# A minibinder and the Fe-S cluster assembly protein HesB

The starting design is an 85-residue minibinder that lays a strand and its N-terminal loop against the strands of its target, the Fe-S cluster assembly protein HesB from a Gammaproteobacteria bacterium. All structures and effects on binding described here are computed predictions, not laboratory measurements.

Target sequence: MINITKEAQVIFKKEIDKEENKNFKLRIAVMKKEGSNFQYALGFDDNITSNDKVLNINDVEVIISNISFEMCDGMTIDYVELEKNQFNFIFLNPKDPNYVEPKE

Starting binder sequence: LITAELLSKKEKEEIASEALDIYYNQYSKLKVVEKFGYPAREVEVTVDGEDWTVYFINYNNSDDPDSYSEVIADKGDLAYYVFSR

The two are predicted to dock like this:
Amino acid sequence: MINITKEAQVIFKKEIDKEENKNFKLRIAVMKKEGSNFQYALGFDDNITSNDKVLNINDVEVIISNISFEMCDGMTIDYVELEKNQFNFIFLNPKDPNYVEPKE
Amino acid sequence: LITAELLSKKEKEEIASEALDIYYNQYSKLKVVEKFGYPAREVEVTVDGEDWTVYFINYNNSDDPDSYSEVIADKGDLAYYVFSR
């Protein structure tokens, strides 16, 4: 199961509700870089194949390939202010060997 | 801590358009690397003065230009999802 926090959901819904993104869903990709590092990509996509899962998470429709899902089942996507006026999506993935859970 | 940002629709469309043009016109000459354990063809594009490395990832592992599955753009250490097939 993939989780999306309210903070991230608000941002995703705002983008999905734009007319230019009509009929798009949130696409999540998780990739294994060389070595043990994971790489994450977000985007909007309107194409679904037999290699994809389609999920509804906190009222956000999500597309994720079967390969990506195996690497991030149990992940949470959050949207946080990392520096003053610098907001970023972060990926809290227990399956990522470099994952460090934030305190508080 | 791993971060990502979303591409704007304009950026997505421009990167996709330039990358697809190069991909199909130069297919036989593209560098092939490994992503997710699958072959990925690498295309370099410049959009609005920013350089992107765009990967056409082929989960079908076939030598057909139309067999790619996902297209992901890298800028530095960050990756951006462009589109799927």
């Amino acid at each position: 199961m993939i989780n999306i926090t309210k903070e991230a959901q608000v941002i995703f819904k705002k983008e999905i509700d734009k007319e230019e993104n009509k009929n798009f869903k949130l696409r999540i990709a998780v990739m294994k870089k060389e070595g043990s590092n994971f790489q994450y990509a977000l985007g909007f996509d309107d194409n679904i194949t037999s290699n994809d899962k389609v999920l509804n998470i906190n009222d956000v429709e999500v597309i994720i390939s079967n390969i990506s899902f195996e690497m991030c089942d149990g992940m949470t996507i959050d949207y946080v202010e990392l520096e003053k006026n610098q907001f970023n999506f972060i990926f809290l993935n227990p399956k990522d060997p470099n994952y460090v859970e934030p305190k508080e | 801590l791993i971060t990502a940002e979303l591409l704007s629709k304009k950026e997505k469309e421009e990167i996709a358009s330039e990358a697809l043009d190069i991909y199909y016109n130069q297919y036989s000459k593209l560098k092939v690397v490994e992503k997710f354990g699958y072959p990925a063809r690498e295309v370099e594009v410049t959009v609005d003065g920013e350089d992107w490395t765009v990967y056409f990832i082929n989960y079908n592992n076939s030598d057909d230009p139309d067999s790619y599955s996902e297209v992901i753009a890298d800028k530095g250490d960050l990756a951006y999802y462009v589109f799927s097939r």

In the binder's N-terminal loop, Ile2 and Ala4 form backbone hydrogen bonds with target Phe91 and Phe89. Near the other end of the binder, Tyr81 pairs its backbone with target Leu42, and Ser84 meets a cluster of polar side chains. Binder Phe36 and Ile72 rest against target Met31. Each mutant is compared with its parent, the best design up to that point.

## 1. Serine 84 to tyrosine

If serine 84 is changed to tyrosine, binding is predicted to weaken. The serine hydrogen-bonds to target Arg27, Asp45 and Asn47, whereas the mutant cannot be placed reliably on the target. Tyrosine retains a hydroxyl, but probably holds it too far out to serve the same partners.

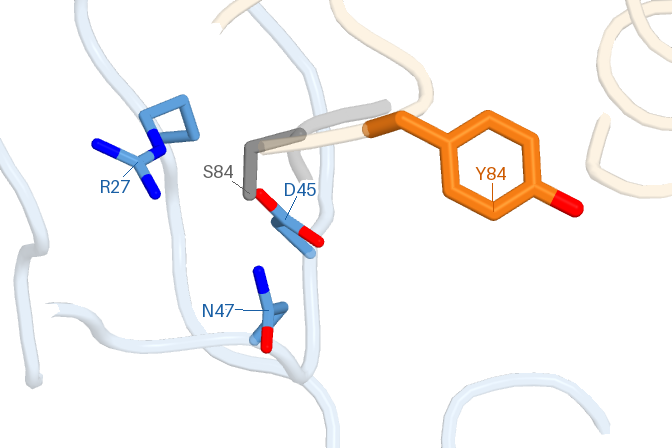
Serine 84 (gray) to tyrosine (orange), with the mutant laid onto the parent's pose beside target Arg27, Asp45 and Asn47 (blue). Throughout, dashed lines are the polar contacts of just the one model drawn; the text goes by what most predictions agree on, which may be fewer bonds.

## 2. Tyrosine 81 to proline

The predicted effect of tyrosine 81 to proline is a reduction in binding. The tyrosine lies against target Arg27, Ala29, Leu42 and Asp45 and hydrogen-bonds to Arg27. The mutant's position is uncertain. Proline lacks both the aromatic ring and a backbone NH, so packing and strand pairing may both suffer.

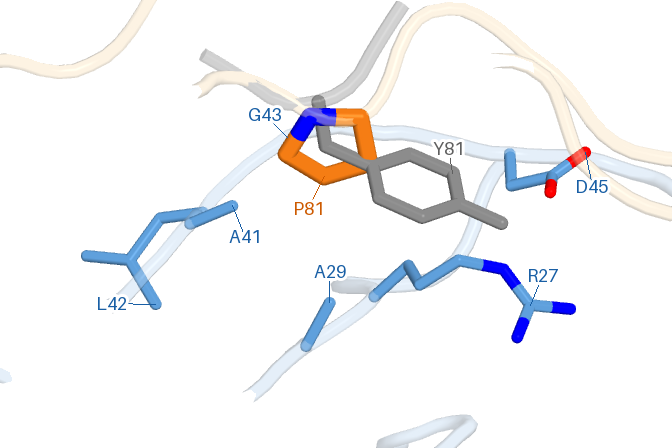
Tyrosine 81 to proline, with target Arg27, Ala29, Leu42 and Asp45.

## 3. Tyrosine 81 to glutamine

Tyrosine 81 to glutamine destabilizes the modelled complex, and again no dependable arrangement emerges. Unlike proline, glutamine could preserve the backbone bond to target Leu42. The two mutants together suggest that the broad ring lying over target Arg27 and Ala29 matters in itself.

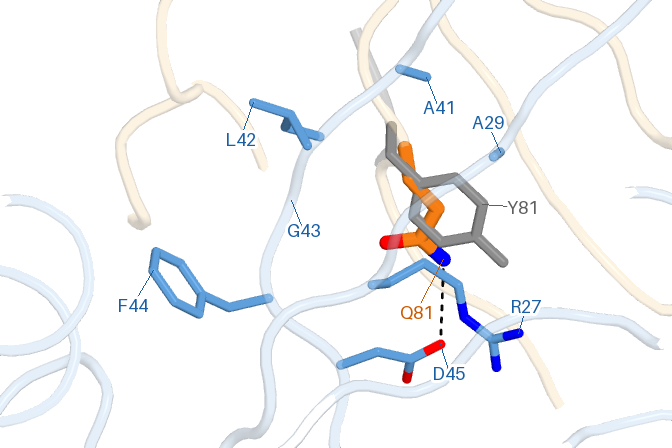
Tyrosine 81 to glutamine, with target Arg27, Ala29, Leu42 and Asp45.

## 4. Alanine 4 to leucine

If leucine replaces alanine 4, binding is expected to weaken. The alanine touches target Phe91 while its backbone bonds to target Phe89. The mutant has no well-defined placement, but a plausible reading is that a backbone held this close leaves little room beyond a methyl group.

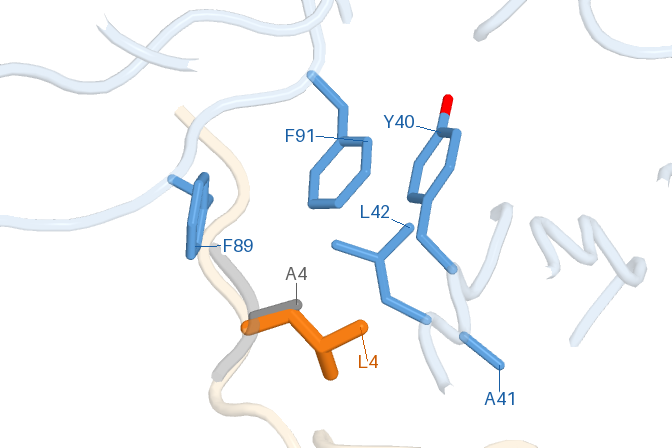
Alanine 4 to leucine, with target Leu42, Phe89 and Phe91.

## 5. Isoleucine 2 to lysine

The computed effect of isoleucine 2 to lysine is an improvement in binding. Lysine keeps the packing against target Tyr40 and the backbone bond to Phe91. It adds a salt bridge to target Asp96 and hydrogen bonds to Asn37 and the Phe38 backbone. Its methylene chain apparently substitutes for isoleucine while its amine reaches polar partners. This mutant becomes the parent.

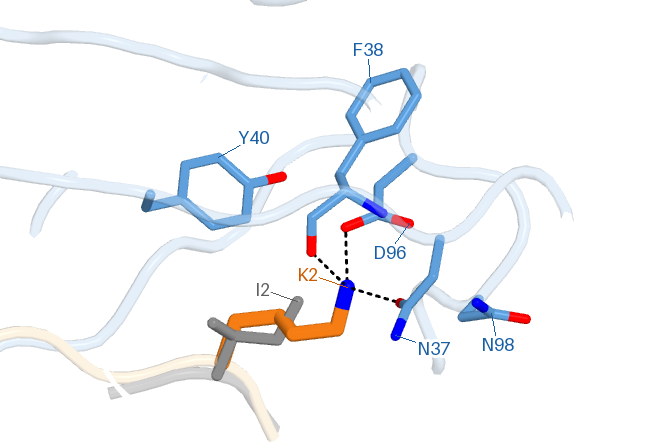
Isoleucine 2 to lysine, with target Asn37, Phe38, Tyr40 and Asp96.

## 6. Alanine 79 to isoleucine

Alanine 79 to isoleucine leaves the predicted stability of the complex about the same. The larger side chain extends its contact from target Gln39 to Met31, Tyr40 and Ala41, while binder Phe36 loses contact with target Val30. These changes may offset each other, and alanine is retained.

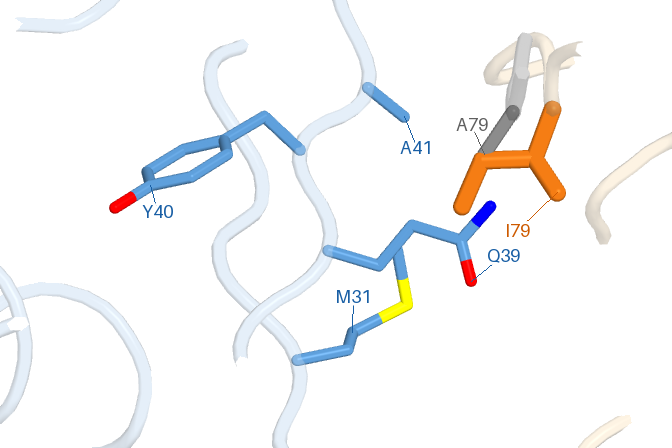
Alanine 79 to isoleucine, with target Met31, Gln39, Tyr40 and Ala41.

## 7. Serine 84 to valine

If serine 84 becomes valine, predicted binding weakens greatly. In this parent the serine hydrogen-bonds to target Asp45 and Asn47, and the mutant yields no trustworthy complex. Valine is branched and has no hydroxyl, which probably makes it a poor match for this polar site.

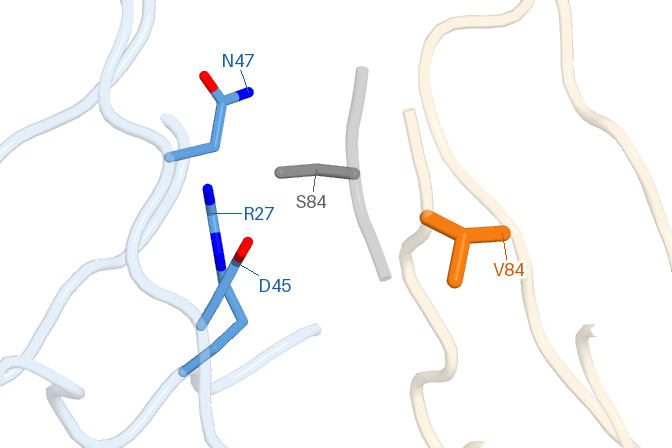
Serine 84 to valine, with the mutant laid onto the parent's pose beside target Arg27, Asp45 and Asn47.

## 8. Leucine 78 to alanine

The effect of leucine 78 to alanine is a reduction in predicted binding. Both residues merely graze target Gln39, so direct contact does not explain it. Elsewhere, binder Tyr81 trades its packing on target Ala41 and Leu42 for a hydrogen bond to Asp45, and binder Glu70 approaches the like-charged target Asp52. Leucine may help position the strand that carries Tyr81.

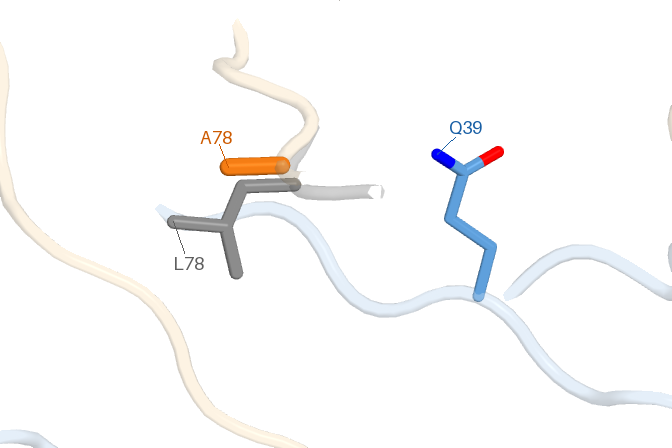
Leucine 78 to alanine, with target Gln39.

## 9. Isoleucine 72 to valine

Isoleucine 72 to valine strongly destabilizes the predicted complex. Isoleucine presses against target Met31, whereas the mutant cannot be positioned with confidence. Since valine is shorter by only one carbon, the result suggests a need for close packing, either against the methionine or within the binder.

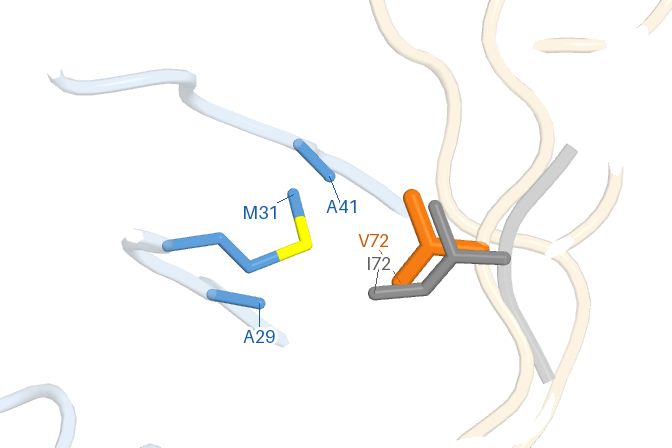
Isoleucine 72 to valine, with target Ala29, Met31 and Ala41.

## 10. Lysine 35 to valine

If valine replaces lysine 35, binding is predicted to improve. Lysine only brushes target Lys33 and Gln39, whereas valine sits against target Met31 and Lys33. New backbone hydrogen bonds join binder Glu34 to target Glu34 and binder Phe36 to target Lys32, although some distant contacts lapse. Valine favors strand geometry and removes a positive charge near target lysines, and either may encourage the pairing. The mutation is carried forward.

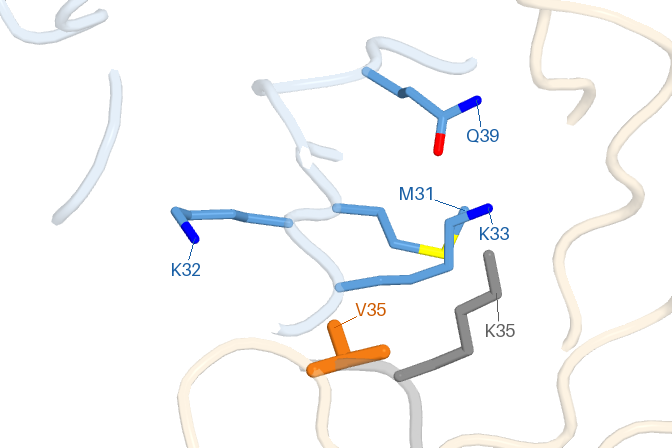
Lysine 35 to valine, with target Met31, Lys32, Lys33 and Gln39.

## 11. Alanine 4 to leucine in the current parent

Judged against this parent, the effect of alanine 4 to leucine is a large reduction in predicted binding. Alanine's packing on target Leu42 and Phe91 and its backbone bond to Phe89 give way to a glancing contact with Phe89. Binder Lys2 also loses its hold on target Phe38, Tyr40 and Phe91. The extra bulk appears to dislodge the N-terminal loop.

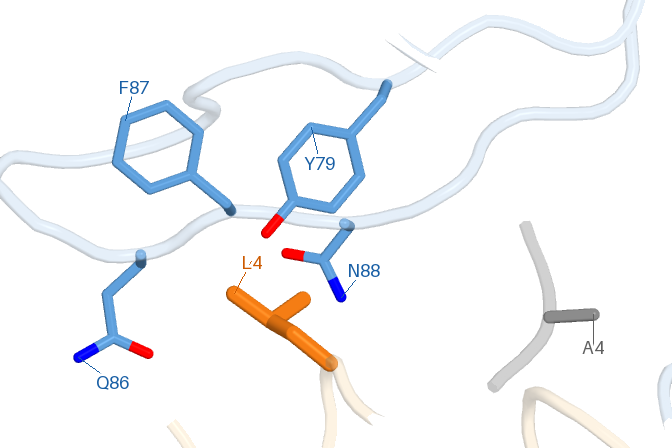
Alanine 4 to leucine, with the parent laid onto the mutant's pose beside target Tyr79, Gln86, Phe87 and Asn88.

## 12. Leucine 78 to tyrosine

Leucine 78 to tyrosine severely destabilizes the modelled complex. Tyrosine, like leucine, scarcely reaches target Gln39, yet the backbone bond between binder Glu34 and target Glu34 disappears, as does the contact of binder Val35 with target Lys33. As with alanine here, the effect seems indirect, perhaps passing through the binder's own packing.

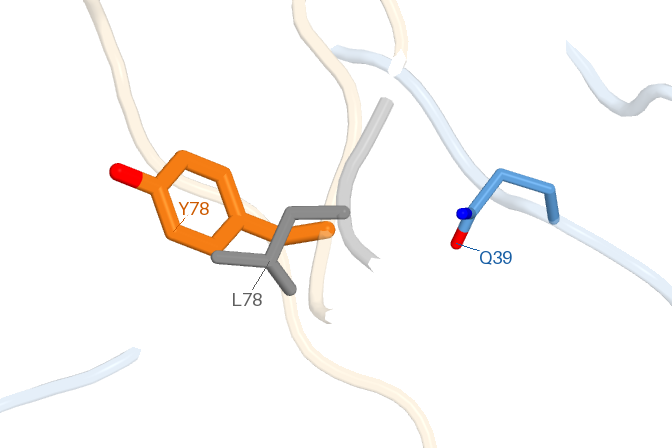
Leucine 78 to tyrosine, with target Gln39.

## 13. Serine 84 to leucine

If leucine is introduced in place of serine 84, binding is expected to weaken sharply. The hydrogen bonds to target Arg27, Asp45 and Asn47 vanish, and leucine finds no lasting contact. The backbone pairing with target Glu34 is lost as well. Taken with tyrosine and valine, this points to a site suited to a small polar residue.

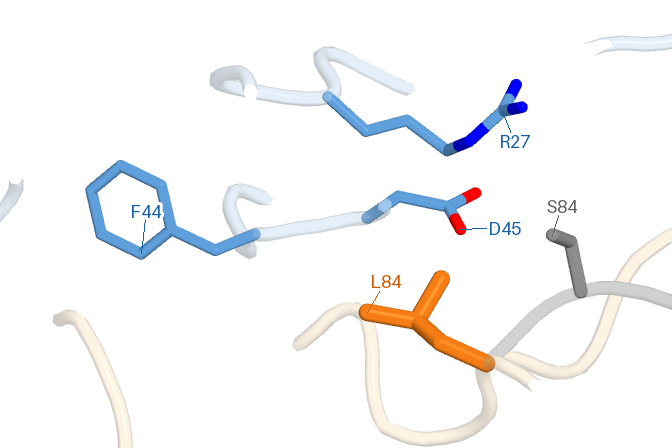
Serine 84 to leucine, with the parent laid onto the mutant's pose beside target Arg27, Phe44 and Asp45.

## 14. Glutamate 34 to lysine

The predicted effect of binder glutamate 34 to lysine on binding is roughly neutral. The backbone bond to target Glu34 persists, and the two negative charges no longer face each other, but no salt bridge forms. This position probably contributes mainly through its backbone. The parent keeps glutamate.

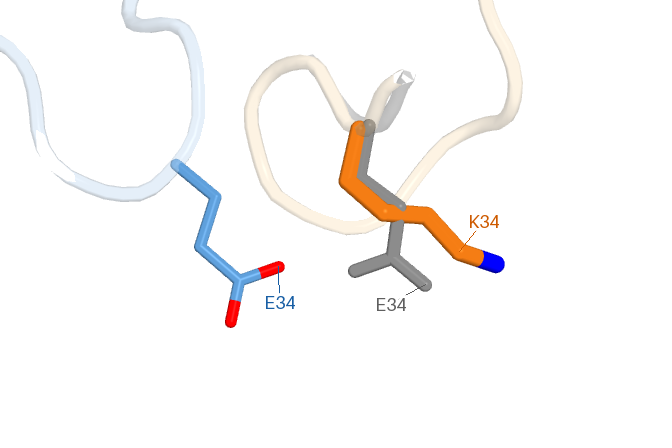
Binder glutamate 34 to lysine, with target Glu34.

## 15. Aspartate 74 to threonine

Aspartate 74 to threonine stabilizes the predicted complex. Aspartate makes a salt bridge with target Lys33 and a hydrogen bond to Gln39, whereas threonine only skims target Met31 and Gln39. Binder Val35 and Ala79 also lose some packing, so the contacts do not explain the gain. Threonine may suit the strand better, or cost less to remove from water. This mutant becomes the parent.

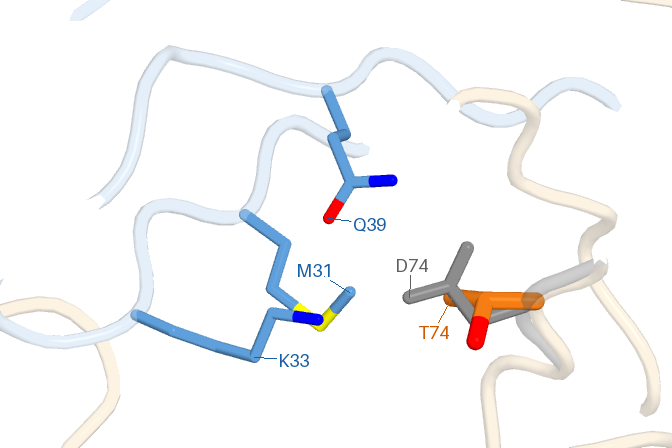
Aspartate 74 to threonine, with target Met31, Lys33 and Gln39.

## 16. Phenylalanine 36 to leucine

If phenylalanine 36 becomes leucine, predicted binding stays about the same. Leucine keeps the backbone bond to target Lys32 and the packing on Lys32, Ile67 and Met71, but gives up Val30, Met31 and Phe38. Binder Val35 regains contact with target Lys33. The aromatic ring seems dispensable, although the mutation is not kept.

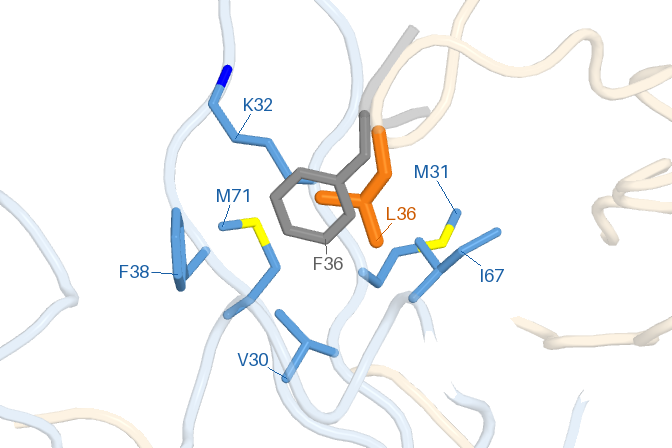
Phenylalanine 36 to leucine, with target Val30, Lys32, Phe38, Ile67 and Met71.

## 17. Valine 35 to arginine

The computed effect of valine 35 to arginine is a large reduction in binding. Valine's packing on target Met31 gives way to marginal contacts with Met31, Lys32 and Lys33, and the flanking backbone bonds to target Lys32 and Glu34 are lost. As with the original lysine, a long cationic side chain seems to disfavor pairing with this lysine-bearing loop.

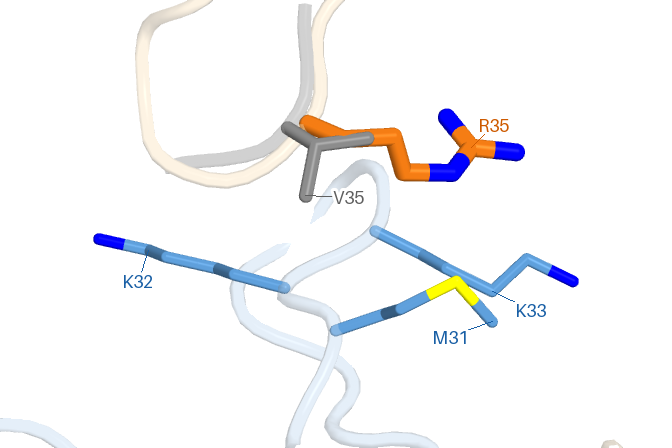
Valine 35 to arginine, with target Met31, Lys32 and Lys33.

## 18. Phenylalanine 36 to asparagine

Phenylalanine 36 to asparagine stabilizes the modelled complex. Asparagine preserves the backbone bond to target Lys32 and the contacts with Ile67 and Met71, while its amide adds hydrogen bonds to the target backbone at Val30 and Lys32. Satisfying these backbone groups plausibly outweighs the loss of the ring's wider packing. The mutation is kept.

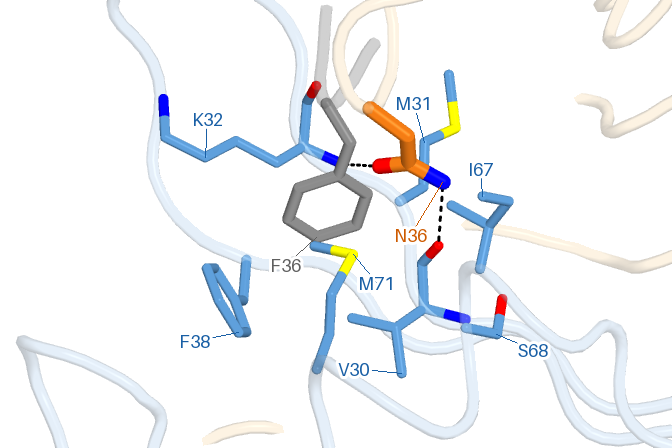
Phenylalanine 36 to asparagine, with target Val30, Lys32, Ile67 and Met71.

## What the predictions favor against HesB

The best design combines isoleucine 2 to lysine, lysine 35 to valine, phenylalanine 36 to asparagine and aspartate 74 to threonine. It is predicted to bind far better than the starting design, and its interface is modelled with confidence.

Final binder sequence: LKTAELLSKKEKEEIASEALDIYYNQYSKLKVVEVNGYPAREVEVTVDGEDWTVYFINYNNSDDPDSYSEVIATKGDLAYYVFSR

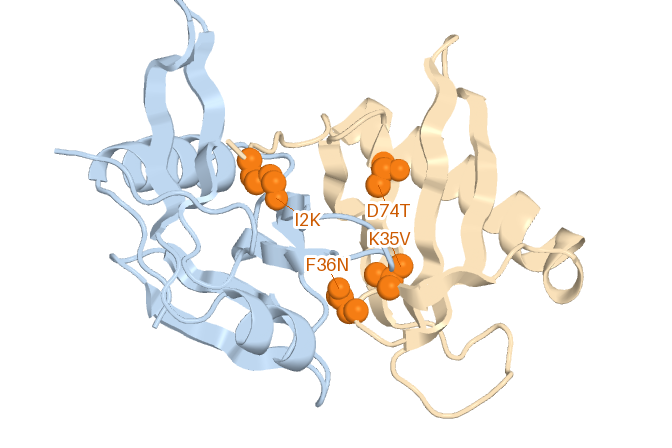
The whole final complex, with the target pale blue, the binder pale orange and the side chains that differ from the start as orange spheres.

The predictions favor a binder that bonds to the target's backbone at several places and supports those bonds with well-fitted side chains. At the N-terminus, this means lysine at position 2, lying on target Tyr40 and reaching Asp96, and a small alanine at position 4. Beside target Met31, it means valine at 35, isoleucine at 72 and threonine at 74, all uncharged and beta-branched, with asparagine at 36 bonding to the target backbone. Near the C-terminus, position 81 favors tyrosine over target Arg27, and position 84 favors serine among target Arg27, Asp45 and Asn47.

The predictions argue against added bulk at binder positions 4 and 84, a long positive side chain at 35, a shorter one at 72, and loss of the ring at 81. Positions 34 and 79 tolerate the substitutions tried without benefiting from them. Binder Leu78 is favored over both alanine and tyrosine, even though it hardly meets the target.